# Minibinder mutations against a Kaustia mangrovi cytoskeletal protein

The target was a polymer-forming cytoskeletal protein from Kaustia mangrovi, or possibly one domain of it.

Target sequence: MTETLSAPRRFEESTRLLGTVSGNASIAPEVHFELDGTVTGDLTVERGAHAVIRGMVTGKLINLGGEVTVAGRVGSVIDTDPAHRTTLEPSAHVNGTAA

The site centred on a short target strand and its flanking loops, offering exposed backbone, leucines and charged side chains. The binder had 94 residues.

Starting binder sequence: SILEEIRRLKLKGLSLEEIFEFLFKVFKSSRIRKELKKYKEIIKEEAEEKGYNKFKLLIEFDEKEKTFEVEIKLRNDKGKKLTFAFFLPYDENN

The binder's fourth strand formed backbone hydrogen bonds with target R16 and L18. That strand and the second helix surrounded the side chain of target L18, while the third strand faced target R9 and E13.

All structures and binding changes here were computed predictions, not measurements. Each variant was made from the running best, initially the starting binder.

## F to I at position 87

Binder F87, on the fourth strand, lay against target L17, T20 and V21. Isoleucine brought a predicted loss. It kept the T20 and V21 contacts but not L17, perhaps because it was too short to cover the same surface and offered no hydrogen bond in exchange.

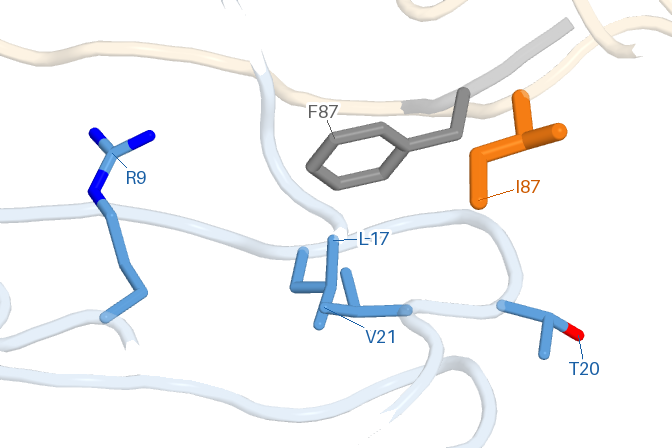
F to I at position 87, with the old side chain gray, the new one orange, and target R9, L17, T20 and V21 blue. The close-ups each come from a single predicted structure, whose polar contacts are dashed; the text goes by what most predictions agree on, which may be fewer bonds.

## N to S at position 76 and A to Q at position 85

Binder N76, on the third strand, had no lasting target contact, while A85, on the fourth, paired its backbone with target R16 and L18. The result was a predicted loss. S76 stayed uninvolved and Q85 reached target F11 and L17, but binder I42 left target L18. Neither mutation could be blamed alone.

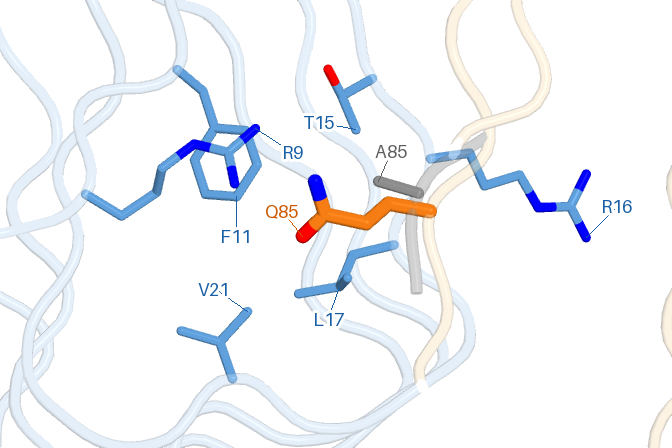
A to Q at position 85, with target F11, R16 and L17.

## F to Y at position 86

Binder F86, on the fourth strand, rested against target L18. Adding a hydroxyl produced a predicted loss. Tyrosine only grazed target L17, L18 and G19, suggesting that its polar tip fitted poorly beside the leucine.

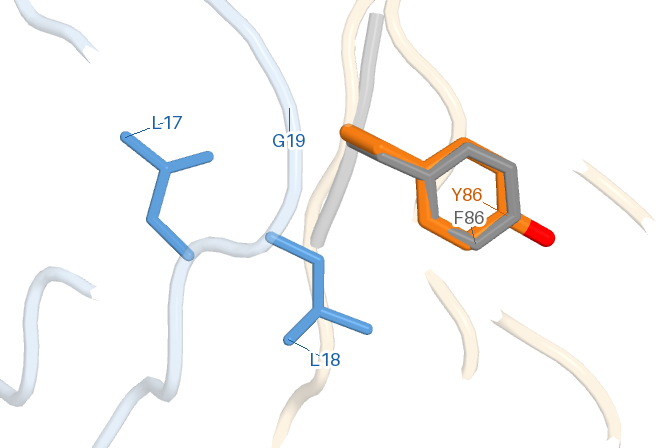
F to Y at position 86, with target L17, L18 and G19.

## F to Q at position 84

Binder F84, also on the fourth strand, contacted target R16 and L18. The predicted loss with glutamine was large. It retained R16 but gave up L18, probably because a polar amide could not replace the ring's hydrophobic surface.

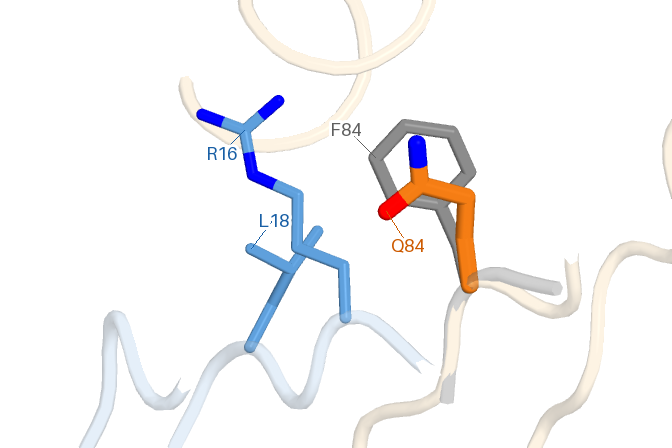
F to Q at position 84, with target R16 and L18.

## E to D at position 71 and F to W at position 87

Binder E71, on the third strand, formed a salt bridge with target R9 near the like-charged E13. Binder F87 covered target L17, T20 and V21. Together the mutations gave a predicted loss. Tryptophan preserved the ring's contacts, but the shorter D71 scarcely reached R9. The missing bridge may have contributed, though its effect was not isolated.

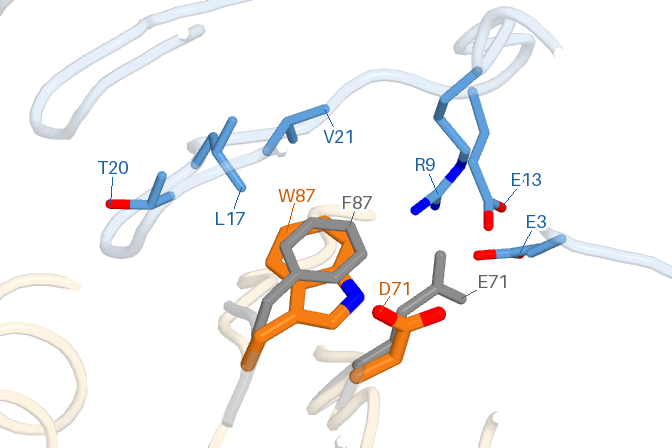
E to D at position 71 and F to W at position 87, with target R9, E13, L17, T20 and V21.

## I to N at position 43 and K to R at position 73

Binder I43, on the second helix, touched target L18, and K73, on the third strand, formed a salt bridge with target E13. A large predicted loss followed, and the binder could not be placed reliably. A polar group beside L18 was a plausible cause, but either mutation could have mattered.

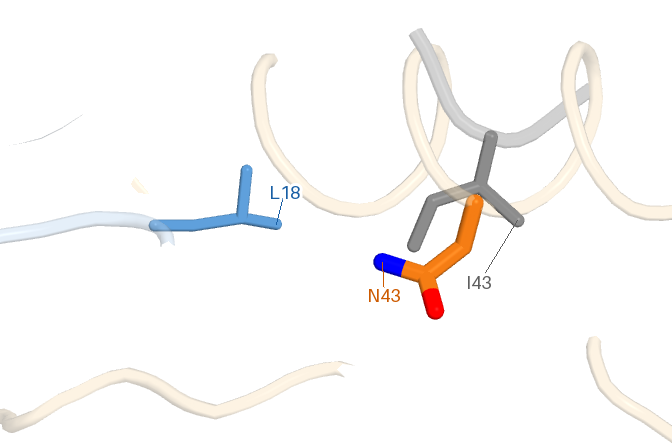
I to N at position 43, with target L18.

## K to N at position 73

This variant changed only binder K73, the partner of target E13. It showed a predicted loss. Asparagine made no persistent contact, and binder T83 lost contact with target T15. Lysine's reach and charge probably both helped.

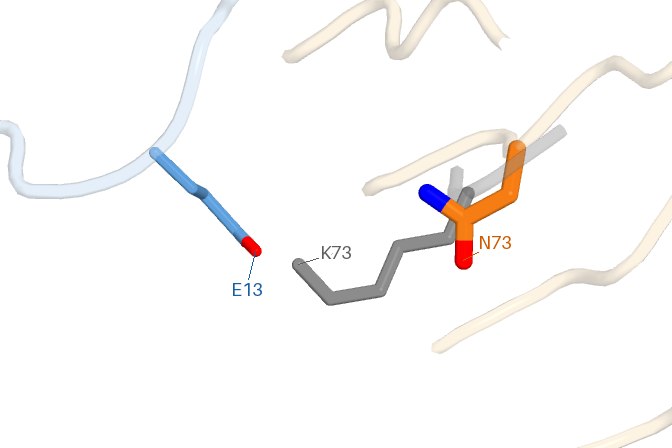
K to N at position 73, with target E13.

## Y to L at position 39

Binder Y39, on the second helix, leaned against target L18 and G19. Leucine caused a large predicted loss. No dependable bound arrangement emerged, so contacts could not explain why.

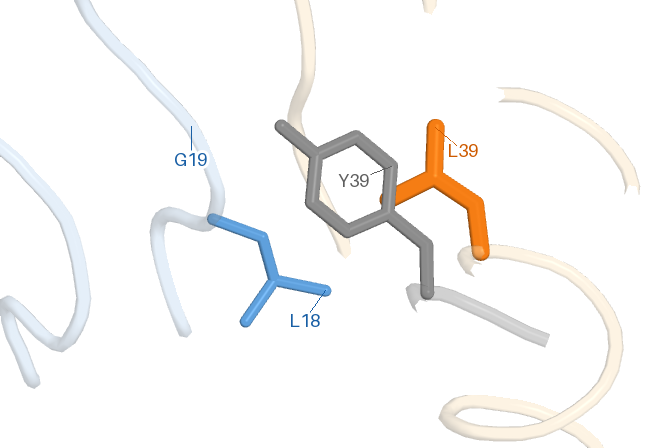
Y to L at position 39, with target L18 and G19.

## F to R at position 86

Arginine replaced the binder ring that met target L18. The predicted loss was large, and the binder's placement became uncertain. As with tyrosine, the likely difficulty was polarity beside the leucine, this time with a full charge.

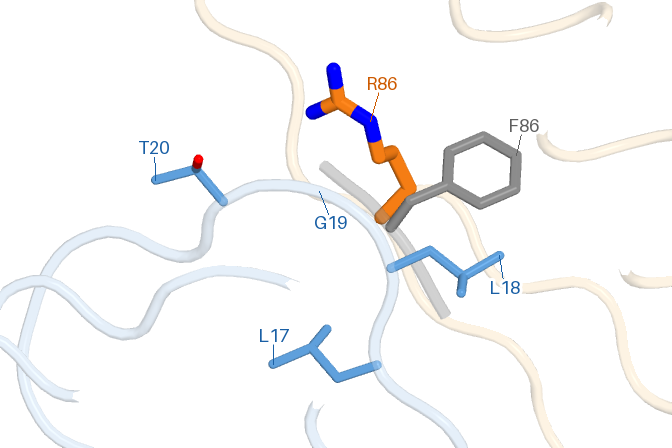
F to R at position 86, with target L17, L18, G19 and T20.

## E to R at position 71

Binder E71 paired with target R9 while sitting close to target E13. Reversing its charge yielded a predicted gain, and this variant became the running best. R71 formed a salt bridge with E13, and binder F87 picked up contact with R9. Removing repulsion between the glutamates probably helped.

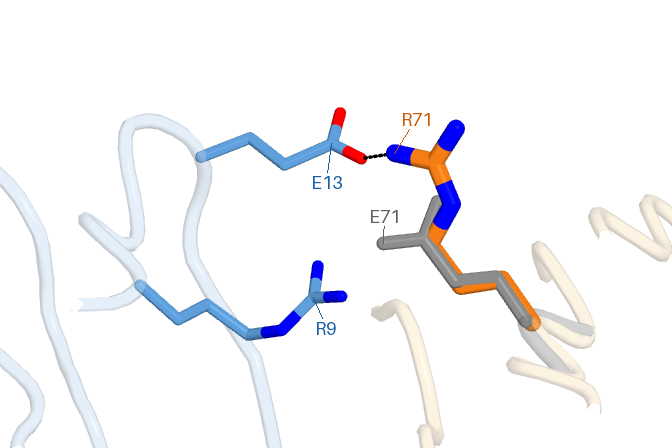
E to R at position 71, with target R9 and E13.

## R to H at position 71

Binder R71 was now bridged to target E13. Exchanging it for histidine led to a predicted loss. Shorter and usually neutral, histidine only brushed E13, presumably weakening the attraction.

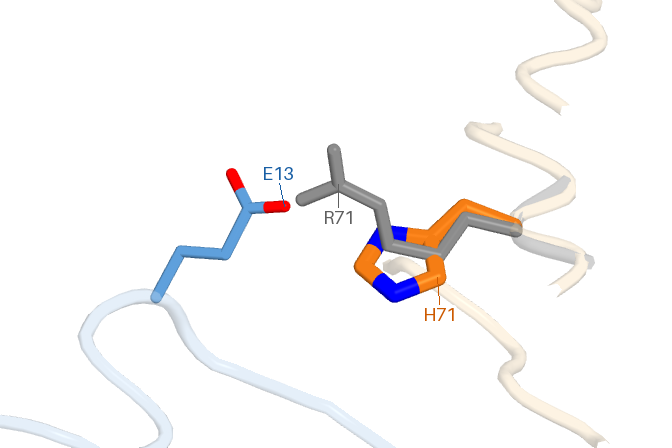
R to H at position 71, with target E13.

## F to Q at position 87

In the running best, binder F87 touched target R9, L17 and V21. Predicted binding was essentially unchanged with glutamine, which was not kept. Q87 met target G19 and T20 and hydrogen-bonded to the T20 backbone. That may have offset losing the ring's contacts and the bridge from binder R71 to target E13.

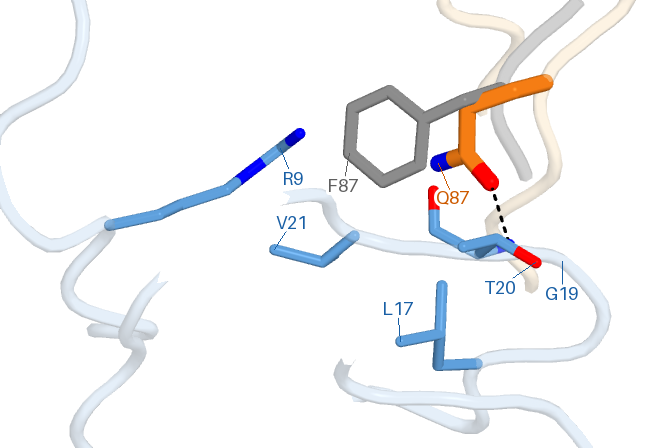
F to Q at position 87, with target R9, L17, G19, T20 and V21.

## Y to Q at position 39

Binder Y39 still lay over target L18 and G19. Glutamine resulted in a large predicted loss. Like leucine, it left no trustworthy model of the complex from which to read a cause.

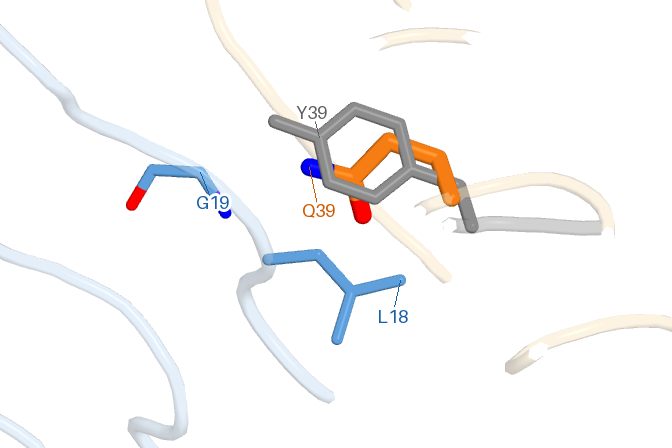
Y to Q at position 39, with target L18 and G19.

## Y to F at position 39 and A to E at position 85

Binder Y39 contacted target L18 and G19, and binder A85 shared backbone hydrogen bonds with target R16 and L18. The pair registered a predicted loss. F39 held only L18. E85 touched target L17 and formed a salt bridge with target R9, while binder R71 lost its bridge to target E13. The new interactions apparently did not repay those lost, though each mutation's share was unknown.

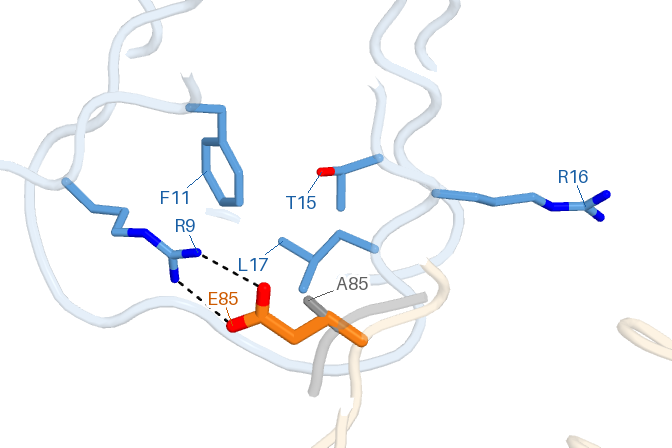
A to E at position 85, with target R9, R16 and L17.

## I to L at position 43 and L to F at position 82

Binder I43 sat against target L18, while L82, on the fourth strand, skimmed target R16. This variant suffered a large predicted loss. F82 spread across target S14, T15 and R16, but L43 made no stable contact. Both variants altering position 43 fared badly, hinting that isoleucine's shape mattered, although neither isolated it.

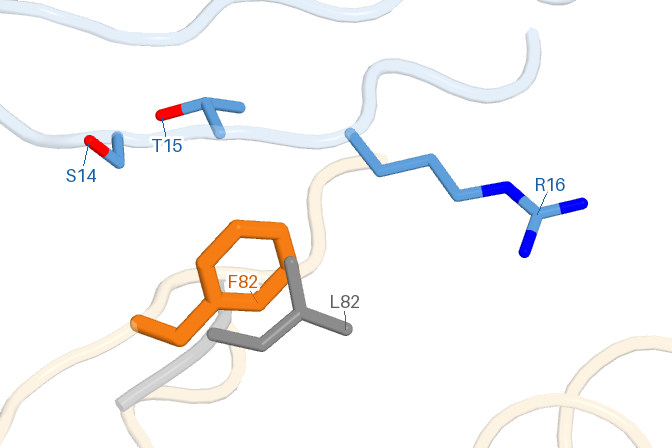
L to F at position 82, with target S14, T15 and R16.

## A to I at position 85

Binder A85 engaged target R16 and L18 through its backbone. Isoleucine delivered a predicted gain and joined R71 in the running best. It nestled against target T15 and L17 and extended the backbone pairing to G19. Its branched, hydrophobic side chain probably suited both the strand and this surface. The gain came despite binder R71 losing its bridge to target E13.

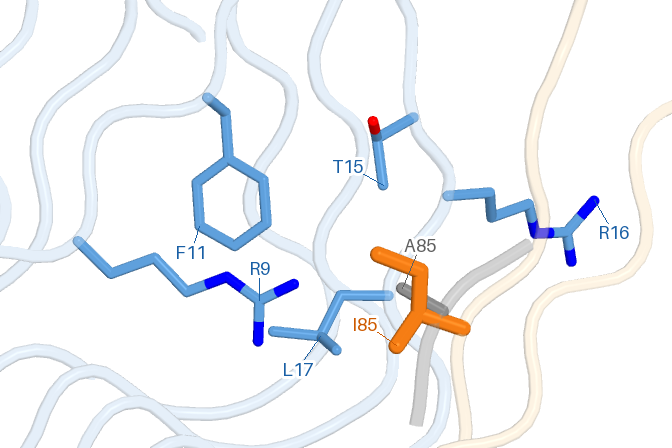
A to I at position 85, with target T15, R16 and L17.

## I to F at position 85

Binder I85 covered target T15 and L17. A predicted loss came with the larger phenylalanine. It kept L17 and the backbone pairing but traded T15 for target R9 and F11, while binder R71 ended up near the like-charged R9. A compact side chain seemed the better fit.

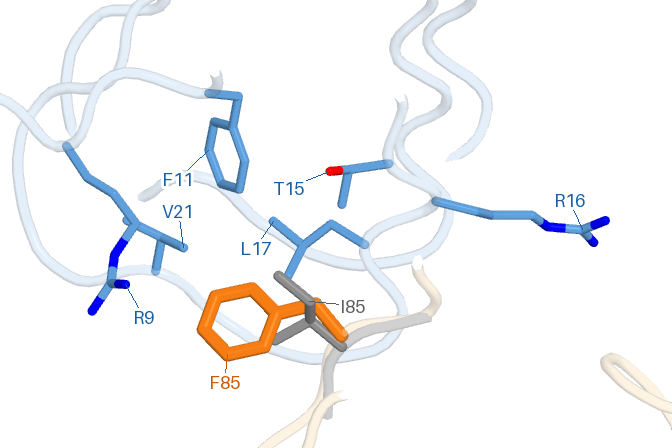
I to F at position 85, with target R9, F11, T15 and L17.

## Y to N at position 39 and F to N at position 87

Binder Y39 now touched target L18, and binder F87 lay along target G19, T20 and V21. The combination gave a predicted gain and became the running best. N39 kept the L18 contact, and N87 hydrogen-bonded to the T20 backbone, although binder R71 sat near target R9. The new bond may have helped, but neither mutation was tried alone. The contacts did not explain why position 39 accepted asparagine here when leucine and glutamine had fared so poorly in earlier backgrounds.

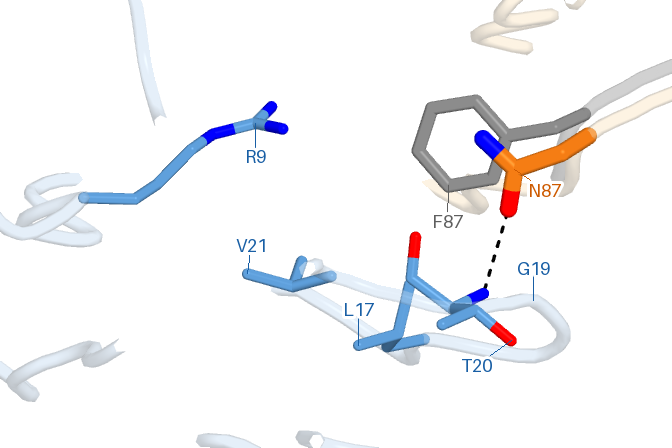
F to N at position 87, with target G19, T20 and V21.

## The final design

The last variant was the best overall, with a large predicted gain over the start and a confidently modelled interface. It carried Y to N at position 39, E to R at position 71, A to I at position 85 and F to N at position 87.

Final binder sequence: SILEEIRRLKLKGLSLEEIFEFLFKVFKSSRIRKELKKNKEIIKEEAEEKGYNKFKLLIEFDEKEKTFEVRIKLRNDKGKKLTFIFNLPYDENN

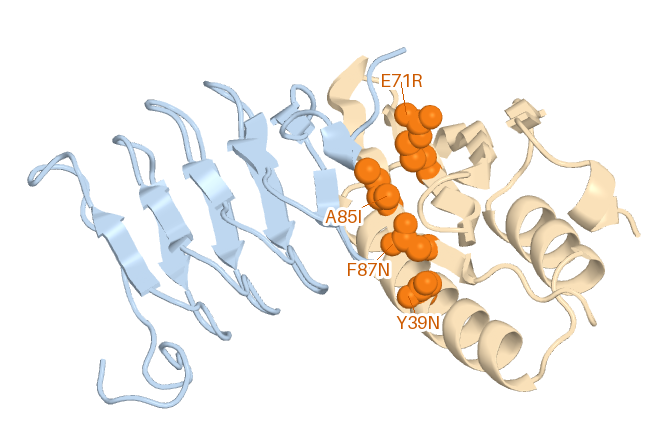
The final complex, with the target pale blue, the binder pale orange and side chains differing from the start as orange spheres.

## What this target wanted from a binder

The predictions favored a binder strand paired with the target backbone between S14 and G19, with hydrophobic cover for target L18 from binder F84, F86 and I42. Polar replacements at positions 84 and 86 were disfavored. Position 85 did best with isoleucine against target T15 and L17. Position 87 accepted phenylalanine or an amide able to bond to the target T20 backbone.

Around this core, the favored design had salt bridges from binder E46, E69 and K73 to target R16, R9 and E13, respectively. Arginine was preferred to glutamate or histidine at position 71, although its own bridge did not persist.

The predictions argued against removing the charge of binder K73 or trading contact with target L18 for contacts elsewhere. They also favored caution at binder positions 39 and 43, where most variants brought large predicted losses and the only gain paired N39 with N87.